# Side-chain changes in a minibinder against Gp37

The site on Gp37, a protein from Betaproteobacteria, mixes nonpolar side chains, charged groups and the exposed backbone of a strand. A binder must cover the oily surface while giving new partners to the polar groups it takes away from water. All structures and effects on binding described here were computed, not measured.

Target sequence: MDIADLHRAIEQQLQGVFPKMEVLTYPDLEGRVSLPLLLIELAEFSDGTQPGNGELSLIARFEARLVMDPTRADAELHIRQLVCRLAAAIHFKTWGQPVGLARIQSVAPDGFKGELEGYLVWCVTFEHELHVGDVEEWPIPELGELSPYDDNRQEPADAYLKPQDL

Starting binder sequence: MSKRELLDRVAALLAQYLASLGTELVGPPTRDPRPHRYRGETLDEAVTFTADDGREATVFFDDDRLKRIRLRRRRR

Predicted structure:
């Protein structure tokens, strides 16, 4: 399973559902694009159903955000219509990838907009179960360098957690 | 599966994902053995991977079991 292929398939197929909308991943919002906009983000993994046999099962959590100009006529109704179409387009899809069916977790206004502040935003959160199979070794730093952050930072944390224990 | 083996597989997954975004992991990951609160859970260890564009991925453990991998878009 290739996570990049999954992400690409989601974007491409949702672009087909909304042919006149811009579909982006991880945009630089200072270079603002036309609205309405659909943003696709892989936000999180959680543990899947682990059989304990060495296979790594993960649940990938995606967030699809519809972003609109709140000052347009009927914007509130329009974004709700679009988000229903978006949810329907996601429901039970596999995007042609070796993953579990898409499971919608929420369809709601985005409560914490961050850099999307000032826009009308609704978010569809959905999940796919997937398996990370055997992978070729990557030239990645060894686990031996996973020791606690070295060196004198100003606060070795445990030194100051003890005064109350006396 | 050992925690080392889990982290190796996660690193490979992250490298593949970041390559699709035109970036790559940099430097060694860093370990924080202190308790963490995340989404209403207390998790006893975190390991953070960093990409060259400032993206971070944090693997949260509870009792040496992988619980979550949180992806951040950009560090401020």
């Amino acid at each position: 399973m290739d996570i990049a292929d999954l992400h690409r398939a989601i974007e491409q197929q949702l672009q087909g559902v909304f042919p006149k909308m811009e579909v982006l991943t991880y945009p630089d919002l200072e270079g603002r694009v036309s609205l309405p906009l659909l943003l696709i983000e892989l936000a999180e993994f959680s543990d899947g159903t682990q059989p304990g046999n060495g296979e790594l099962s993960l649940i990938a959590r995606f967030e699809a955000r519809l972003v609109m100009d709140p000052t347009r006529a009927d914007a509130e109704l329009h974004i709700r219509q679009l988000v229903c179409r978006l949810a329907a387009a996601i429901h039970f899809k596999t995007w042609g990838q070796p993953v579990g069916l898409a499971r919608i977790q929420s369809v709601a206004p985005d409560g914490f907009k961050g850099e999307l502040e000032g826009y009308l935003v609704w978010c569809v959160t959905f999940e796919h179960e997937l398996h990370v199979g055997d992978v070729e070794e990557w030239p990645i730093p060894e686990l031996g360098e996973l020791s606690p952050y070295d060196d004198n930072r100003q606060e070795p944390a445990d030194a100051y957690l003890k005064p109350q224990d006396l | 599966m050992s925690k080392r083996e889990l982290l190796d597989r996660v690193a490979a997954l992250l490298a593949q994902y970041l390559a699709s975004l035109g970036t790559e992991l940099v430097g060694p990951p860093t370990r924080d053995p202190r308790p963490h609160r995340y989404r209403g859970e207390t998790l006893d260890e975190a390991v953070t991977f960093t990409a060259d564009d400032g993206r971070e991925a944090t693997v949260f453990f509870d009792d040496d079991r992988l619980k979550r991998i949180r992806l951040r878009r950009r560090r401020r």

The 76-residue starting design met the target mainly through its first helix and its fifth strand, which paired with the target's backbone at A43, F45 and D47. Each round altered the current lead and was compared with it.

## Round 1: S20L

When S20L was assessed, the binder was predicted to outperform the starting design. Serine at this first-helix position had touched the target's A4, whereas leucine packed against its H7 and R8. The larger, nonpolar side chain probably covered more of the target helix, though the binder also shifted and its Q16 lost a hydrogen bond to the target's D2. S20L was carried forward in the current lead.

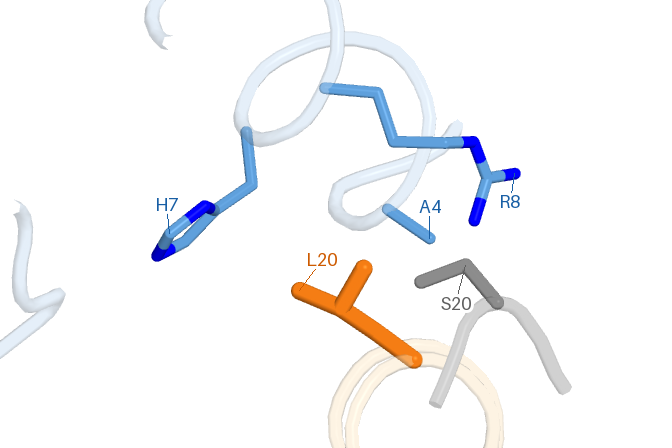
S20L beside target A4, H7 and R8, with the old side chain gray, the new one orange and target residues blue. Dashes in these pictures mark polar contacts in a single prediction; a bond that most other predictions lack is treated as absent in the text.

## Round 2: L21V and I69K

Swapped into the current lead, L21V and I69K severely impaired predicted binding. The binder's helical L21 had rested on the target's Y26, while I69, in the fifth strand, had both paired with the backbone of target F45 and packed against that residue. The variant could not be placed reliably. A charge beside an aromatic, nonpolar surface was a plausible cause, but the shorter valine could also have contributed.

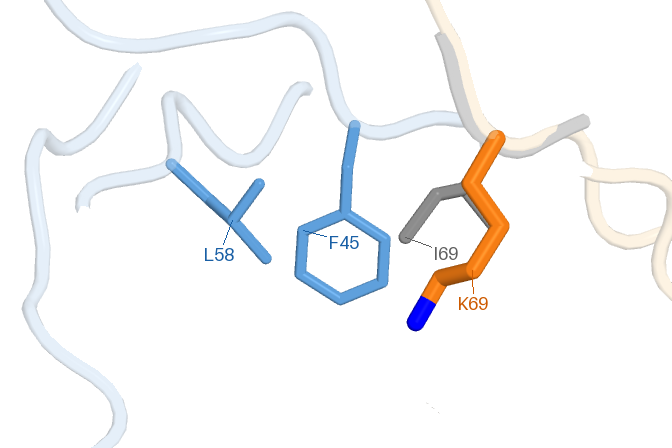
I69K near target F45 and L58, with the variant laid onto the earlier design's pose.

## Round 3: M1W and L71M

The binder bearing M1W and L71M underperformed the current lead in the prediction. Tryptophan at the binder's tip packed on target G54, which methionine had only grazed. In the fifth strand, M71 kept the backbone bond and contact with target A43 but gave up leucine's packing on L42 and F45. That loss may have mattered, although the binder's R9 and Y38 also lost hydrogen bonds as the pose moved.

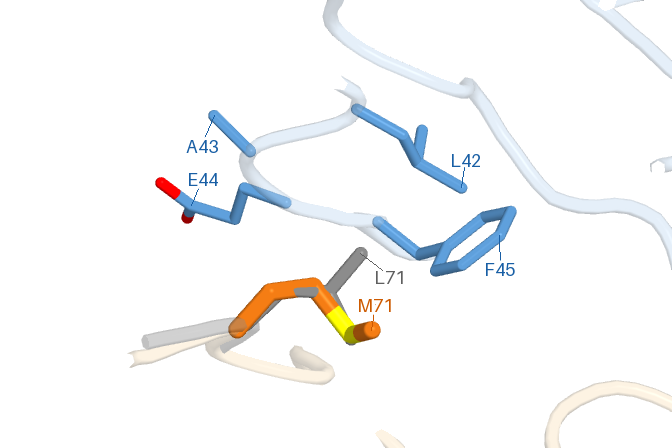
L71M near target L42, A43, E44 and F45, with the old binder laid onto the new pose.

## Round 4: L71V and R73H

With L71V and R73H, affinity was estimated to be close to that of the current lead, which was retained. Valine still contacted target A43 and F45, though not L42. Histidine, in the following loop, lost arginine's salt bridge to target E41 and its packing on Y26. A new backbone bond between the binder's R72 and target A43 may have compensated.

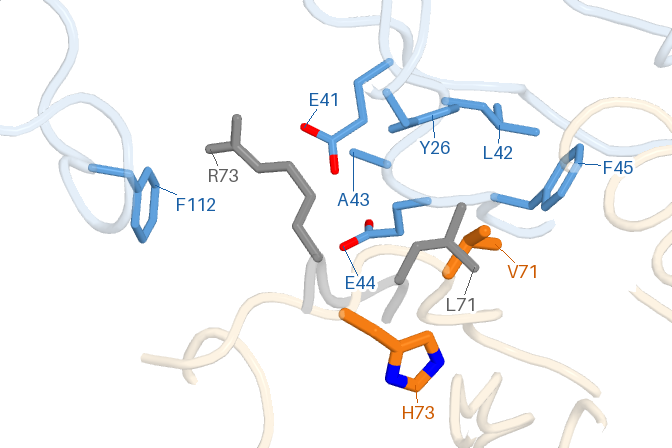
L71V and R73H with target Y26, E41, L42, A43, E44, F45 and F112.

## Round 5: R39K and L66Y

In the variant with R39K and L66Y, the modelled association was much weaker than in the current lead. Lysine in the binder's loop preserved the salt bridge to target E44 but no longer packed against it. In the fifth strand, tyrosine kept leucine's contact with target D47, added S46 and L58, and hydrogen-bonded to the S46 backbone. These gains did not explain the decline. The ring may have displaced the strand, since binder L71 left target F45, but neither change was tested alone.

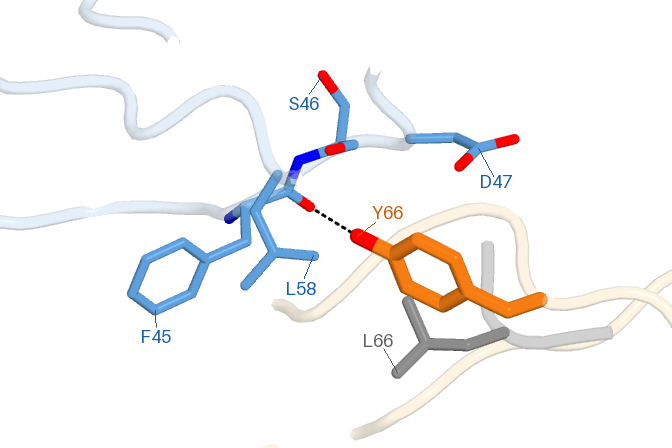
L66Y with target F45, S46, D47 and L58.

## Round 6: R55Q

The R55Q variant's predicted grip was about as tight as before, and the change was not kept. Arginine in the binder's fourth strand had only brushed target Y26, and glutamine found no lasting partner, suggesting a peripheral position. Binder L71 again left target F45, this time without evident cost.

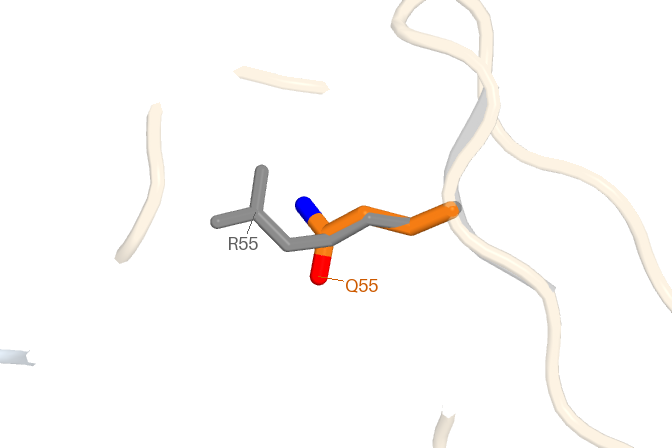
R55Q, with the old binder laid onto the new pose and no target residue close enough to draw.

## Round 7: R4P

Assessed next, R4P gave a binder expected to perform like the current lead, which stayed in place. Neither residue made steady contact with the target. Proline usually disrupts helices but is often accommodated in their first turn, which may explain its tolerance here.

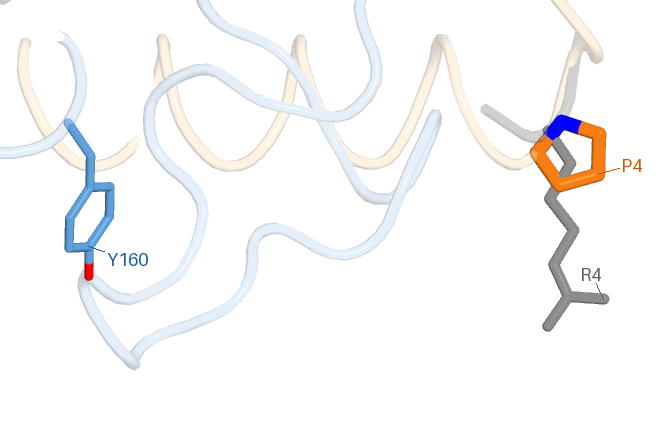
R4P with target Y160.

## Round 8: I69Y

Introducing I69Y sharply reduced predicted binding, and no dependable pose emerged. Isoleucine had packed on target F45 within the paired strands, a setting suited to its branched, nonpolar side chain. Tyrosine probably needed more room than was available and brought a hydroxyl into oily surroundings. This time the loss could be assigned to binder position 69 alone.

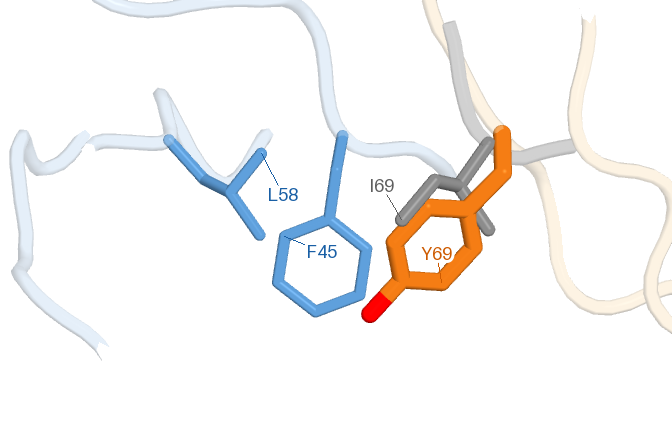
I69Y near target F45 and L58, with the variant laid onto the earlier design's pose.

## Round 9: R4A and L13E

The binder carrying R4A and L13E was computed to fall far short of the current lead. Its position 4 still had no steady partner. L13, midway along the first helix, had nestled against target I3, F45 and V132, whereas glutamate only skimmed M1 and I3. Because position 4 had tolerated proline, the likelier cause was a carboxylate, costly to strip of water, facing this nonpolar patch.

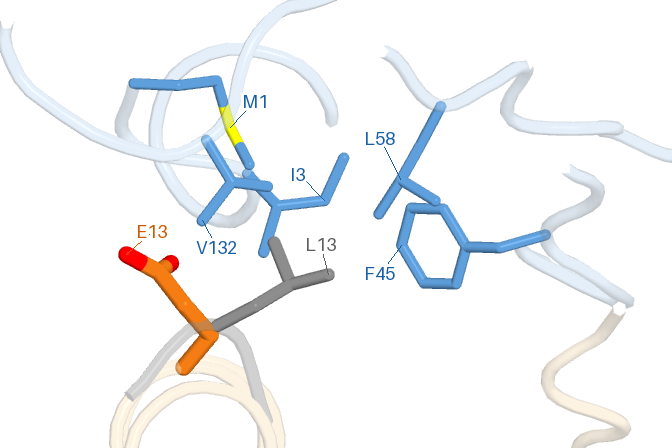
L13E with target M1, I3, F45, L58 and V132.

## Round 10: L13N and L71I

For L13N with L71I, estimated affinity was far below that of the current lead. Isoleucine reproduced leucine's packing on target L42, A43 and F45 and its backbone bond. Asparagine retained target V132 but lost I3 and F45, and the binder's Q16 and L20 shed contacts nearby. This pointed to position 13, where even an uncharged polar group seemed a poor substitute, though the changes were not separated.

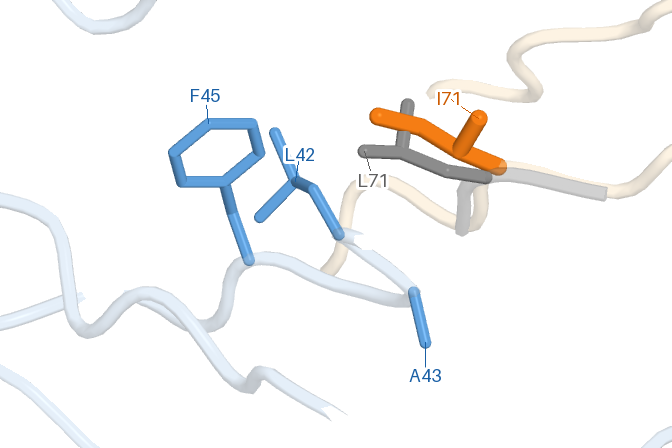
L71I near target L42, A43 and F45, with the old binder laid onto the new pose.

## Round 11: Q16K and R31L

With Q16K and R31L, the predicted interaction was about as strong as in the current lead, and neither change was adopted. In the first helix, lysine exchanged glutamine's contact with target D2 and hydrogen bond to the I3 backbone for a salt bridge to E136, perhaps an even trade. Position 31, in the binder's first strand, went from grazing target D158 to grazing Y149.

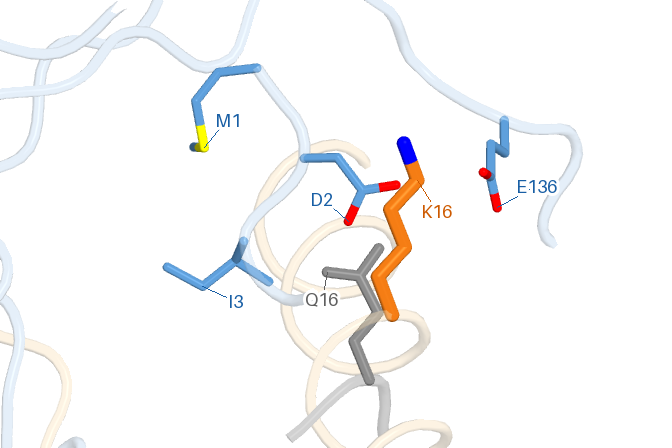
Q16K with target M1, D2, I3 and E136.

## Round 12: L21Y and L66V

The variant with L21Y and L66V had a tighter modelled grip than before. Where L21 had packed on target Y26, tyrosine lay against T25 and P27 and hydrogen-bonded to the Y26 backbone, a surface suited to a ring with a polar tip. Valine, which favors strands, moved the contact of binder position 66 from target D47 to the nonpolar L56. Either change could have supplied the gain, and both were carried forward in the new current lead.

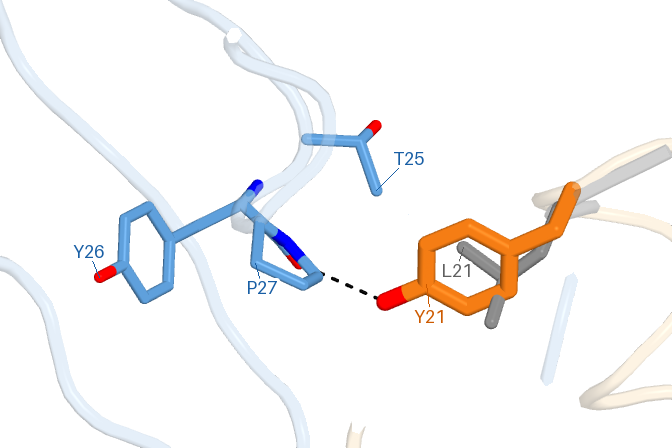
L21Y near target T25, Y26 and P27, with the old binder laid onto the new pose.

## Round 13: E56K

On assessment, the E56K binder was predicted to perform much like the current lead and was set aside. Glutamate in the binder's fourth strand had formed a salt bridge with target R153, while lysine had no steady contact. The bridge apparently added little, as is common for ion pairs exposed to water.

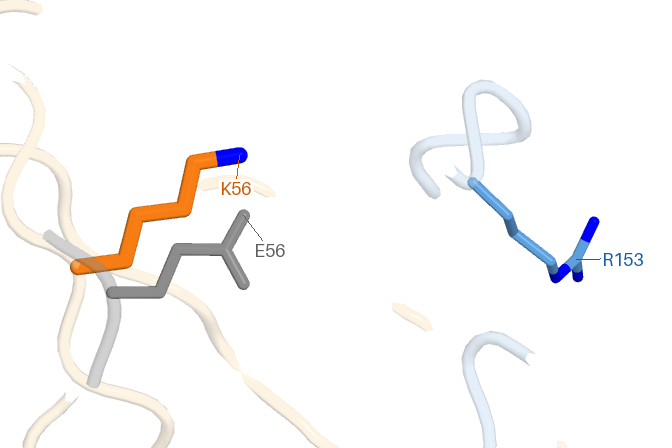
E56K with target R153.

## Round 14: L13F and Y17K

Placed in the current lead, L13F and Y17K greatly weakened computed binding. Phenylalanine kept leucine's contacts with target I3, F45 and V132 and also reached L58 and L130. Lysine, one helical turn away, touched target L42 as tyrosine had. The larger ring may have pushed the helix out of position, since binder L20 lost target R8 and binder Y21 lost target T25. Alternatively, the charge beside L42 may have been costly.

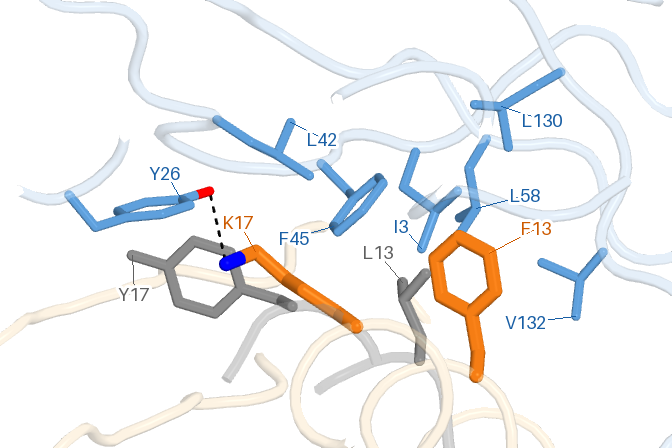
L13F and Y17K with target I3, Y26, L42, F45, L58, L130 and V132.

## Round 15: L20F

The binder bearing L20F was predicted to underperform the current lead. Phenylalanine maintained leucine's contacts with target A4, H7 and R8 and added T25, but binder Y21 lost its hydrogen bond to the target's Y26 backbone. Together with round 1, this suggested a preferred size: serine covered too little, while phenylalanine disturbed its neighbor.

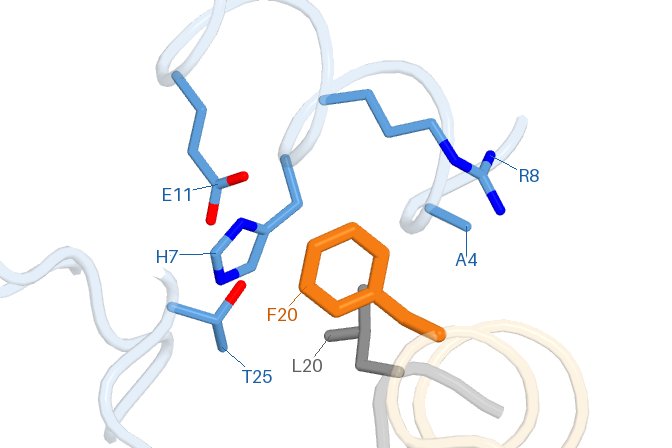
L20F with target A4, H7, R8, E11 and T25.

## Round 16: Y17T and I69V

The affinity of the variant with Y17T and I69V was estimated to be much lower than that of the current lead. Threonine still touched target L42, and valine kept both the packing and the backbone bond with target F45. Yet binder Y21 lost its hold on target Y26 and P27, and binder L71 left F45. The smaller side chains may have underfilled the interface, though their separate effects remained unresolved.

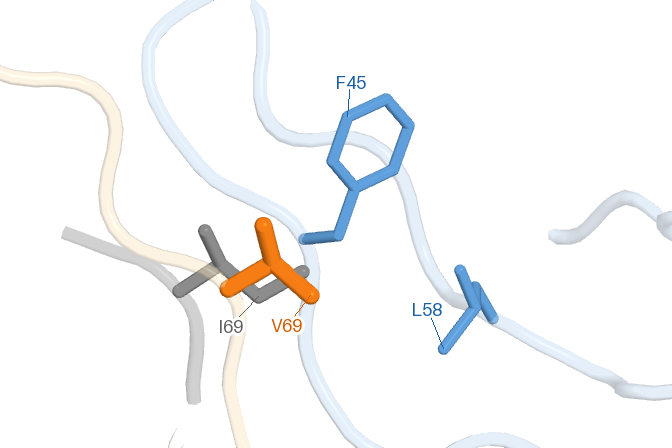
I69V with target F45 and L58.

## Round 17: E56L

In the E56L variant, modelled binding was about as strong as in the current lead, which was kept. Leucine abolished the salt bridge to target R153 and made no steady contact of its own. As with lysine, this suggested that the bridge was dispensable.

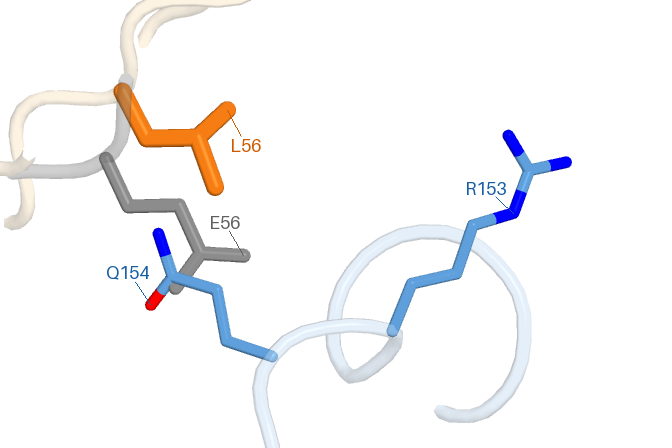
E56L with target R153 and Q154.

## Round 18: R4V

The R4V variant's expected grip was neither clearly tighter nor looser, and the change was not retained. Arginine had lightly touched the target loop at G144, E145 and L146, and valine formed no lasting contact. As with proline, the start of the binder's helix seemed to contribute little through this side chain.

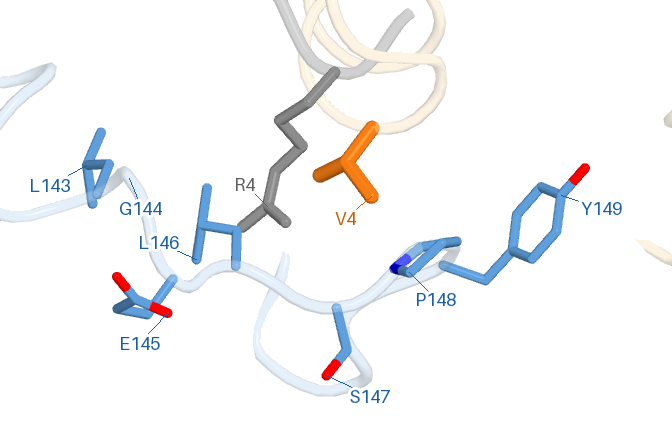
R4V with target L143, G144, E145, L146, S147, P148 and Y149.

## Final design and the target's preferences

The best design came from round 12 and carried S20L, L21Y and L66V. It was predicted to bind far better than the starting design, with a confidently modelled interface.

Final binder sequence: MSKRELLDRVAALLAQYLALYGTELVGPPTRDPRPHRYRGETLDEAVTFTADDGREATVFFDDDRVKRIRLRRRRR

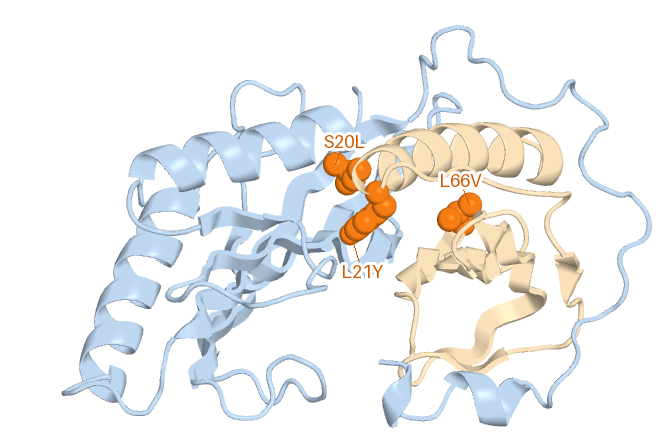
The whole final complex, with the target pale blue, the binder pale orange and side chains that differ from the start as orange spheres.

The predictions favored closely fitted nonpolar side chains around target F45: leucine at binder position 13 and isoleucine at 69, the latter within a strand paired to the target's backbone. Every variant that altered either position fared far worse, although only I69Y was tested alone. Along the binder's helix, they favored leucine at 20 against target A4, H7 and R8, and retaining Y17, whose replacements appeared only in much poorer double variants. Tyrosine at binder position 21, beside target T25 to P27, and valine at 66, against target L56, were favored as a pair.

Binder position 71 accepted valine alongside R73H, and positions 4, 55 and 56 tolerated the substitutions tried. Binder Y38, R39 and R68 met target E44 in the final design, but their individual worth was not established. Overall, the predictions argued against polar or charged groups facing the F45 patch, and against extra bulk that added contacts while displacing neighboring residues.